# Side-chain changes at a nanobody interface with NapD

The site on the chaperone NapD from Rhodocyclales poses a mixed chemical problem. Its strands expose hydrophobic and aromatic side chains beside several glutamates, so a binder must cover a nonpolar surface while accommodating negative charge.

Target sequence: MEEVHEEIHIAGILVQVRPEHAATVSRQVAAMPNAEVCAQGEGGKLVVVCESEGADAMLALLAAIRELPGVANVALVYQHAESRSAMEEEISDEADSTRVL

Starting nanobody (VHH): QVQLVESGGGLVRPGGSLRLSCAASGSALIFVFMGWYRQAPGKQRELVARITYLGRTRYADSVKGRFTISRDNAKNAVYLQMNSLKPEDTAVYYCNAGMLGADDPEYWGQGTQVTVSS

Folding the sequences together gives this model.
């Protein structure tokens, strides 16, 4: 039986928090094993990167962030999913017939 | 105006080591992944290693156990420690990165030559 490996998912999200909760929410996100606060903007905005194996795990992670006390909104601003192995991805070879050093 | 600048390539004997570095020029950049590809004469370009913002890594089978990728998110830099080098590791090594929120999702460096020869 050939095992199907899950895709690697990467999401960038904008988390709007009530300003008085921004530090607490930042610490709570930093404690999550698959998320990190990348930047903090004005008005309680946090830019967060999330990574998961598979779409279901990503949805669960976003839901967990949305449920943190003080979080008013979570907006997806970047999404990327990779096949289970990027090394199996073919690279086009239609360049010239000679290799250049 | 993002530039990826590689350094650390050179000539080394089999069994030796090299450390490649790549840093992004620019401000306030978030790279969701950074990594290294290589292309040898007469061969297709191949992924060598990639690391995500949170530190998840992937390696080509041919380099597992010998190469280690790492990154410094504060400096927007990625590194490749290459140990136990073999002649078949000879190639031009290219830094590659994907930026959060960019319309053009990937950036490439100009490449640095690594030559492993006795």
């Amino acid at each position: 039986m050939e095992e199907v490996h899950e895709e690697i998912h990467i999401a960038g999200i904008l988390v709007q928090v009530r300003p008085e909760h921004a530090a607490t929410v930042s610490r709570q996100v930093a404690a999550m094993p698959n998320a990190e606060v990348c930047a903090q903007g004005e008005g309680g905005k946090l830019v967060v990167v999330c990574e998961s194996e598979g779409a279901d795990a990503m949805l669960a992670l976003l839901a967990a962030i949305r449920e943190l006390p003080g979080v008013a909104n979570v907006a997806l601003v970047y999404q990327h999913a990779e096949s289970r192995s990027a090394m199996e991805e073919e690279i086009s070879d239609e360049a010239d017939s000679t290799r250049v050093l | 105006q993002v530039q990826l600048v590689e350094s650390g390539g050179g000539l080394v004997r089999p069994g030796g080591s090299l450390r490649l570095s790549c840093a992004a020029s620019g401000s306030a950049l978030i790279f969701v992944f950074m990594g290294w590809y290589r292309q040898a004469p007469g061969k297709q370009r191949e992924l060598v290693a990639r690391i995500t913002y949170l530190g998840r890594t992937r390696y080509a089978d041919s380099v597992k156990g010998r190469f280690t990728i790492s990154r410094d998110n504060a400096k927007n830099a990625v590194y490749l420690q290459m140990n136990s080098l073999k002649p078949e590791d000879t190639a031009v090594y290219y830094c590659n990165a994907g930026m959060l929120g960019a319309d053009d999702p990937e950036y490439w460096g100009q490449g640095t030559q690594v030559t492993v020869s006795s």

All structures and binding changes described here come from computational prediction, and none is measured experimentally. Residues are numbered sequentially along each chain, not by an antibody scheme. Each variant is made from, and compared with, the parent sequence, meaning the best design so far. Changes always refer to the binder.

## I30M

Binder I30, in CDR1, rests against target C38. Methionine here is predicted to diminish binding sharply. The variant has no reliable modelled placement, so its contacts cannot be read. A longer, more flexible side chain may fit this spot less well than branched isoleucine.

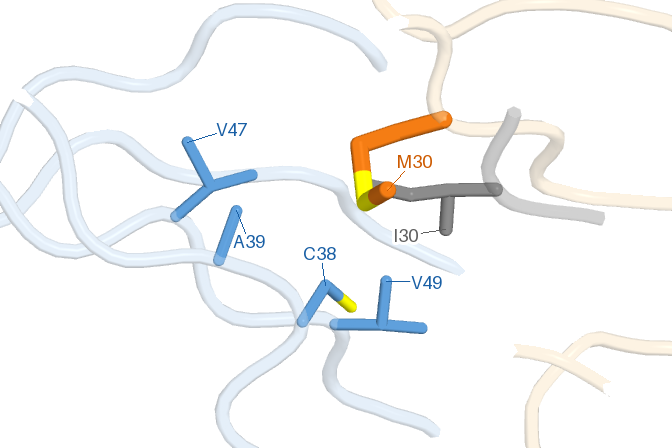
I30M near target C38, A39, V47 and V49, with the old side chain gray, the new one orange and target residues blue. Dashes in these pictures mark polar contacts in a single prediction; the text counts only contacts that most of the models share.

## L54Y

Binder L54, in CDR2, lies against target N34, A35, E36 and E51, and its backbone hydrogen-bonds to E51. With tyrosine, predicted binding is greatly reduced. Again no trustworthy arrangement emerges, although the ring is plausibly too large for the space leucine fills. The starting sequence remains the parent.

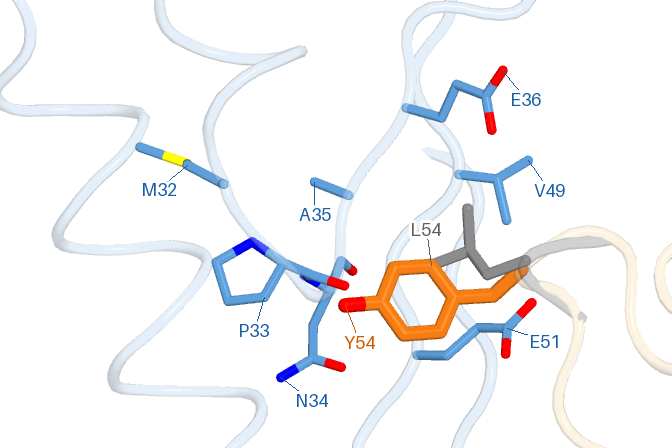
L54Y laid onto the earlier design's pose, near target N34, A35, E36 and E51.

## G101S

Binder G101, in CDR3, only grazes target Y78. Serine is predicted to boost binding, and this variant becomes the parent sequence. S101 itself just brushes target V77 and Y78, but the binder shifts and its D104 settles against Y78. Replacing glycine may restrict the loop to a shape that presents its other residues better.

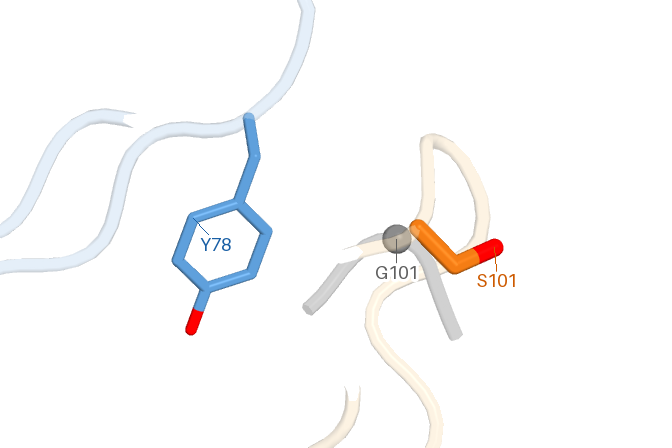
G101S beside target Y78.

## R58Q/D104G

In the parent sequence, binder R58 (CDR2) makes marginal contact with target E82, while binder D104 (CDR3) lies against target Y78 and hydrogen-bonds to it. Predicted binding is essentially unchanged, and neither change is kept.

In a shifted pose, Q58 hydrogen-bonds to the backbone of target R84 and meets M87, whereas G104 hardly reaches Y78. A gain may offset a loss, or both positions may matter little.

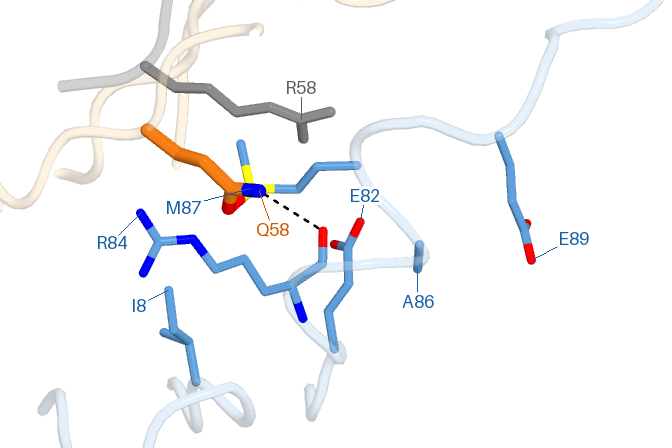
R58Q among target E82, R84, A86 and M87.

## I30V/R56S

Binder I30 contacts target C38. Binder R56, in CDR2, lies against target I8 and E51, hydrogen-bonds to N34 and forms salt bridges with E51 and E53. Together the changes are predicted to diminish binding severely, so the parent stands.

V30 still reaches C38, but S56 keeps only a hydrogen bond to E51. The binder moves, its L54 meets target C50, and its Y53 and L54 lose their backbone hydrogen bonds to E51. Losing the positive charge beside the glutamates is a likely cause, though the changes are not separated.

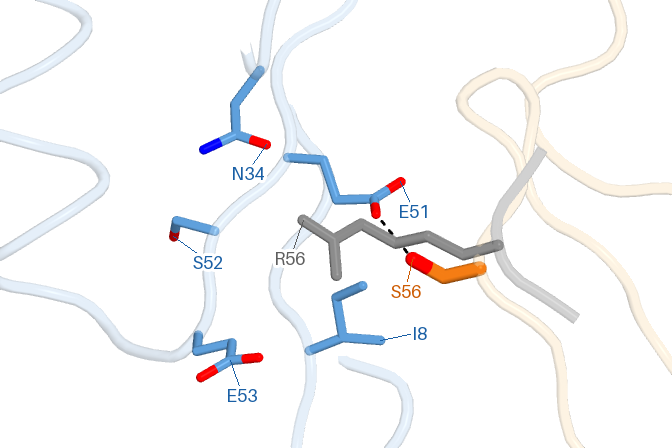
R56S near target I8, N34, E51 and E53.

## L100F

Binder L100, in CDR3, leans on target Y78. Predicted binding is reduced with phenylalanine, and leucine stays. The binder shifts, and the ring lies over target G12, V47, V49 and V77 instead of Y78. These wider nonpolar contacts do not explain the decline, but accommodating the ring may disturb the fit elsewhere.

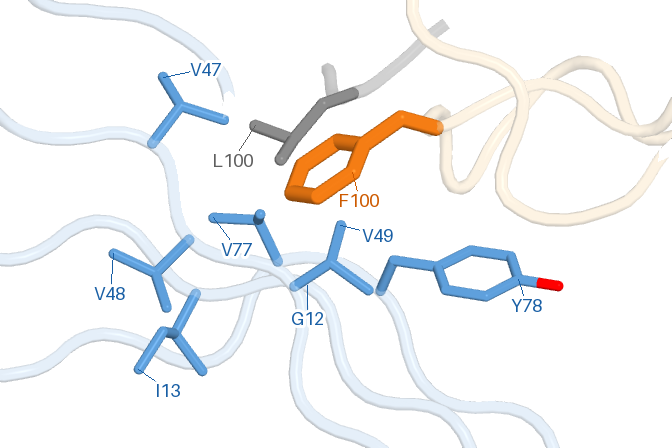
L100F near target G12, V47, V49, V77 and Y78.

## Y53R/R56I

Binder Y53, in CDR2, covers target E36, C38 and V49, and its backbone hydrogen-bonds to E51. Binder R56 contacts target I8 and N34 and pairs with E51 and E53. This variant is predicted to diminish binding and is dropped.

R53 keeps the backbone bond and adds a salt bridge to target E36, but leaves V49, while I56 retains only I8. As the pose shifts, binder R58 gains contact with target E82 and a hydrogen bond to the S83 backbone. These additions apparently fail to compensate, and either change could be responsible.

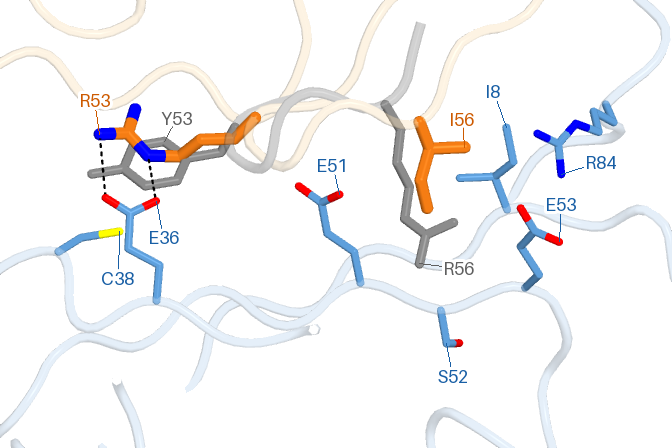
Y53R/R56I near target I8, E36, C38, E51 and E53.

## E106Q

Binder E106, in CDR3, has no persistent contact with the target. Glutamine leaves predicted binding about the same and is not adopted. The pose shifts, but Q106 also makes no lasting contact, suggesting that this charge matters little.

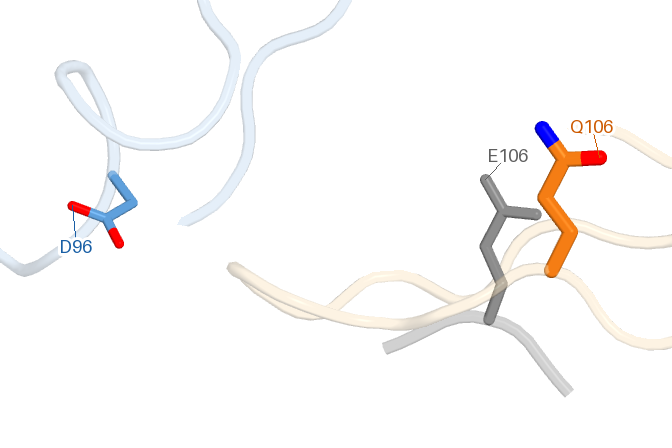
E106Q with target D96.

## G98T

Binder G98, at the base of CDR3, has no regular partner on the target. With threonine, predicted binding is improved, giving a new parent sequence that also carries G101S.

T98 does not engage the target either. Instead the binder repositions, bringing its CDR1 residue F33 onto target I10 and H80 while its V32 leaves I10. The benefit is probably indirect, as a branched side chain may steady the loop base and alter how neighbouring residues are presented.

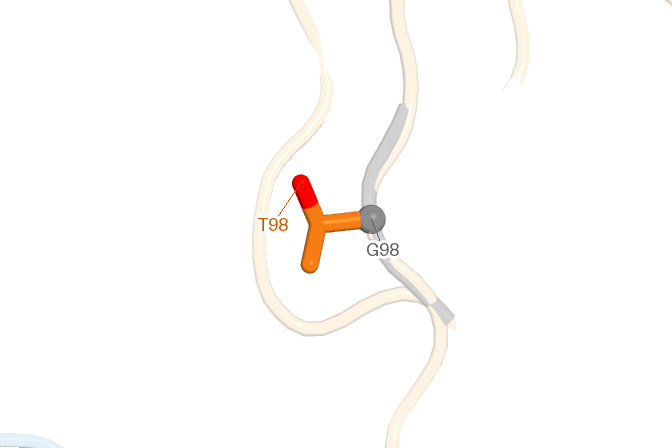
G98T, with the old binder laid onto the new pose and no target residue close enough to be drawn.

## L100F revisited

In the new parent sequence, binder L100 still rests on target Y78. Phenylalanine is again predicted to diminish binding and is not retained.

This time the ring touches Y78 as well as target G12 and V49. In the shifted pose, binder V32 returns to target I10 and binder D104 hydrogen-bonds to Y78. Loss of Y78 contact therefore cannot explain both results, and a poorer fit of the bulkier side chain is more plausible.

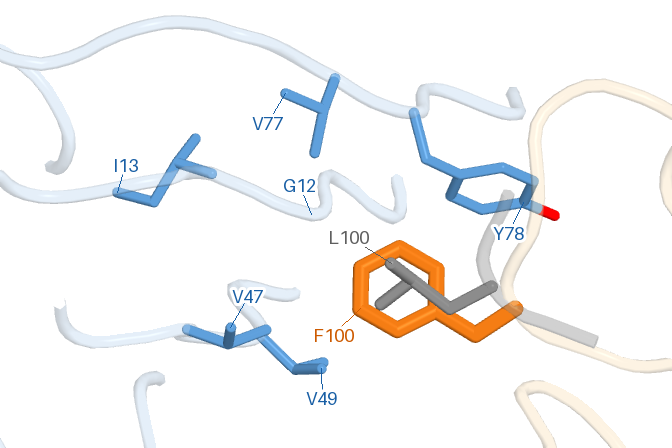
L100F near target G12, V49 and Y78.

## R50V/S101N

Binder R50, in CDR2, forms a salt bridge with target E82, and binder S101 skims target V77 and Y78. Predicted binding is reduced, leaving the parent in place.

Neither V50 nor N101 holds a stable contact, and the binder shifts so that its V32 meets target I10. The missing salt bridge is a reasonable explanation, but asparagine could also unsettle CDR3.

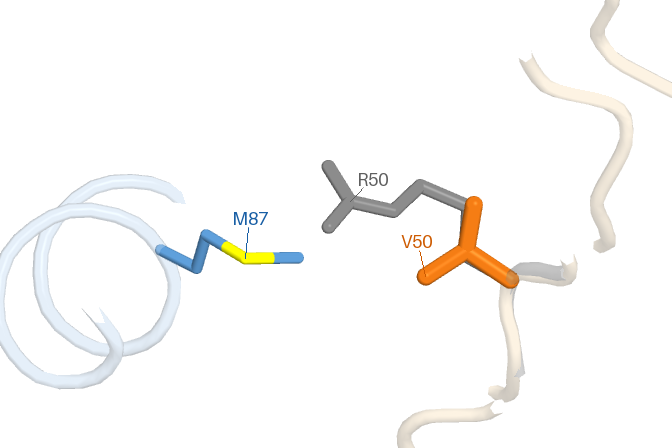
R50V near target M87, with the old binder laid onto the new pose.

## Y59L

Binder Y59, in CDR2, makes no sustained contact with the target. Leucine has no appreciable effect on predicted binding and is not carried forward. L59 likewise stays out of the interface, consistent with a position that contributes little.

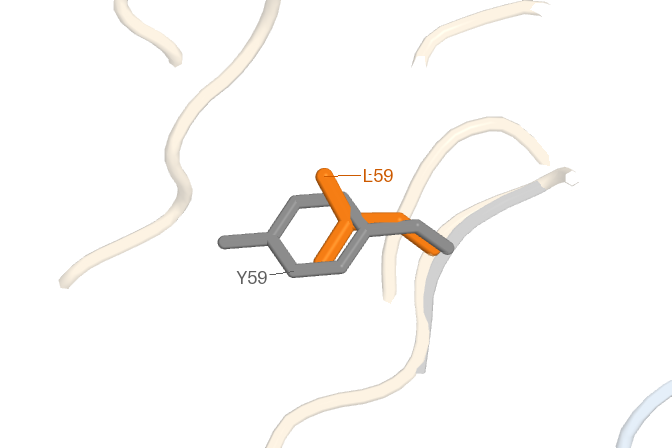
Y59L, with the old binder laid onto the new pose and no target residue near enough to show.

## F33L/L54R

Binder F33 sits against target I10 and H80. Binder L54 contacts target N34, A35, E36 and E51, with a backbone hydrogen bond to E51. Predicted binding is greatly reduced, and the variant is discarded.

L33 keeps I10 but loses H80. R54 preserves the leucine's contacts, adding a salt bridge to target E36 and hydrogen bonds to the P33 and A35 backbone. In the altered pose, binder V32 reaches target I10 and binder T98 reaches Y78. The contacts hardly account for so large a decline. Loss of the ring and the cost of burying arginine are both possible causes.

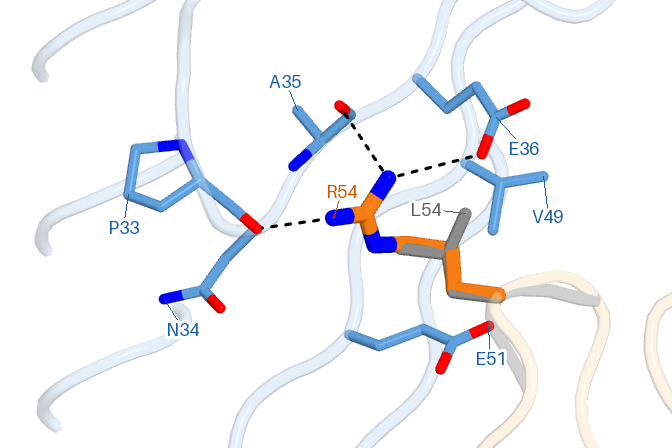
L54R near target P33, N34, A35, E36 and E51, with the old binder laid onto the new pose.

## Y53S

Binder Y53 spans target E36, C38 and V49 and bonds to E51 through its backbone. Serine is predicted to diminish binding substantially, so tyrosine remains.

S53 only brushes E36 and V49, and both it and binder L54 lose their backbone bonds to E51. The displaced binder forms hydrogen bonds from its R58 to the target A86 backbone and from its N73 to target E36. The ring probably both covers the nonpolar patch and holds CDR2 in register.

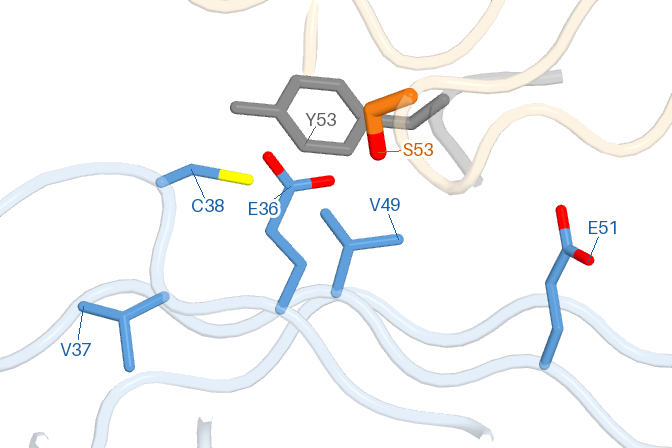
Y53S near target E36, C38, V49 and E51.

## D104Y

Binder D104 lies against target Y78. With tyrosine, predicted binding is reduced and the parent is kept. Y104 maintains that contact and hydrogen-bonds to the backbone of target Q79 as the pose shifts. The contacts do not explain the result, though the tolerance of glycine in R58Q/D104G hints that bulk is the difficulty.

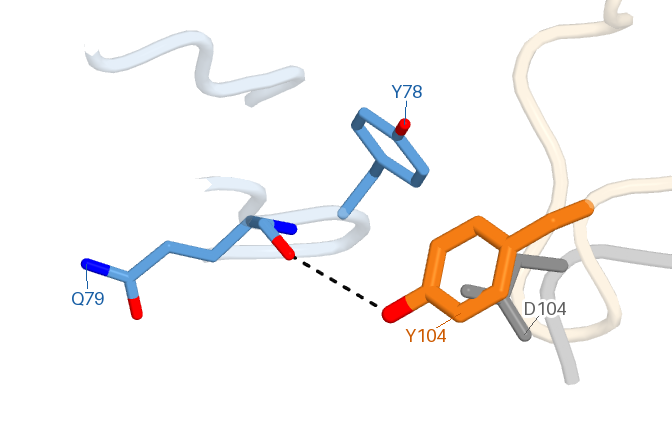
D104Y beside target Y78 and Q79.

## F33Y

The ring of binder F33 contacts target I10 and H80. Adding a hydroxyl is predicted to diminish binding, and phenylalanine is retained.

Y33 keeps those contacts and hydrogen-bonds to target H80 and E82, while a shift brings binder V32 onto I10. The new bonds may not repay the cost of stripping water from the hydroxyl.

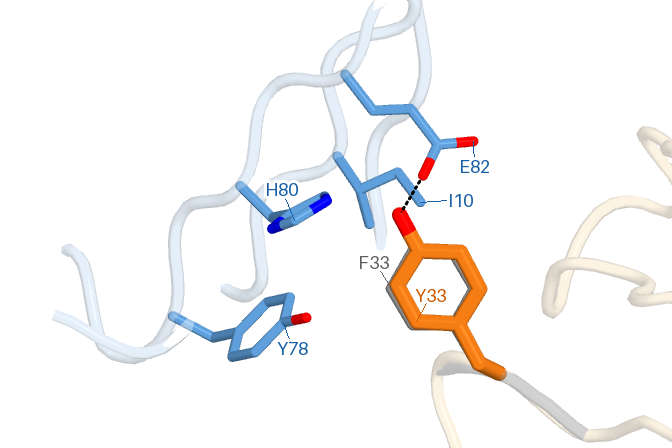
F33Y near target I10, Y78, H80 and E82, with the old binder laid onto the new pose.

## A102P/E106Q

In CDR3, binder A102 is in slight contact with target V77, and binder E106 has no consistent target partner. The pair is predicted to boost binding, and both changes are kept.

P102 still only grazes V77 and Q106 remains unengaged, but binder L100 now also reaches target G12. Proline may stiffen the loop favorably. E106Q alone was neutral in an earlier parent, which points to proline, although A102P is never tested by itself.

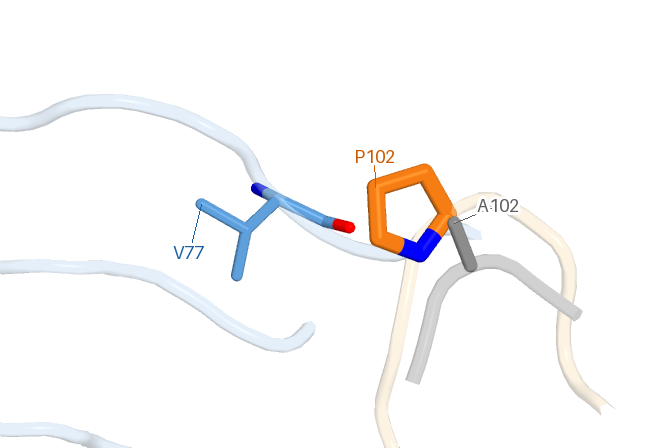
A102P beside target V77.

## The resulting design

The best design overall carries G98T/G101S/A102P/E106Q. Its predicted binding is greatly improved over the starting sequence, and its interface is modelled with confidence.

Final sequence: QVQLVESGGGLVRPGGSLRLSCAASGSALIFVFMGWYRQAPGKQRELVARITYLGRTRYADSVKGRFTISRDNAKNAVYLQMNSLKPEDTAVYYCNATMLSPDDPQYWGQGTQVTVSS

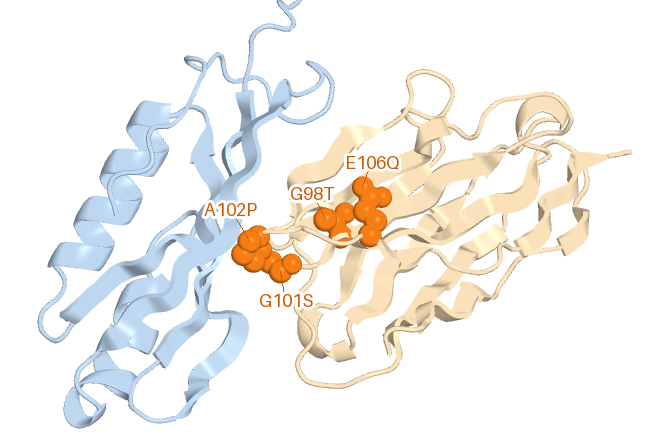
The final complex, with the target pale blue, the binder pale orange and side chains that differ from the start as orange spheres.

## What the predictions favor at this site

The predictions favor a CDR2 that combines nonpolar cover with positive charge. Binder Y53 supplies a ring over target E36, C38 and V49, and binder L54 supplies a medium aliphatic side chain beside N34 to E36. Their backbones and binder T52 hydrogen-bond to target E51. Around them, binder R56 pairs with target E51 and E53, R50 with E82, and R58 with E82 and E88. Variants lacking R50 or R56 fare worse, though each also carries another change, while R58 appears more replaceable.

On the hydrophobic face, the preferred binder residues are I30 against target C38 and V47, F33 against I10 and H80, and L100 against G12 and Y78. Binder V32 and D104 also meet Y78. Every retained change lies in CDR3 and makes little or no direct contact, suggesting that a more restrained loop helps seat the existing interface.

The predictions argue against methionine at binder position 30, serine at 53, and larger rings at 54, 100 or 104. They also disfavor adding a hydroxyl to F33. At this site, extra hydrogen bonds and salt bridges repeatedly accompany weaker predicted binding, so they are a poor reason to replace a side chain that already fits.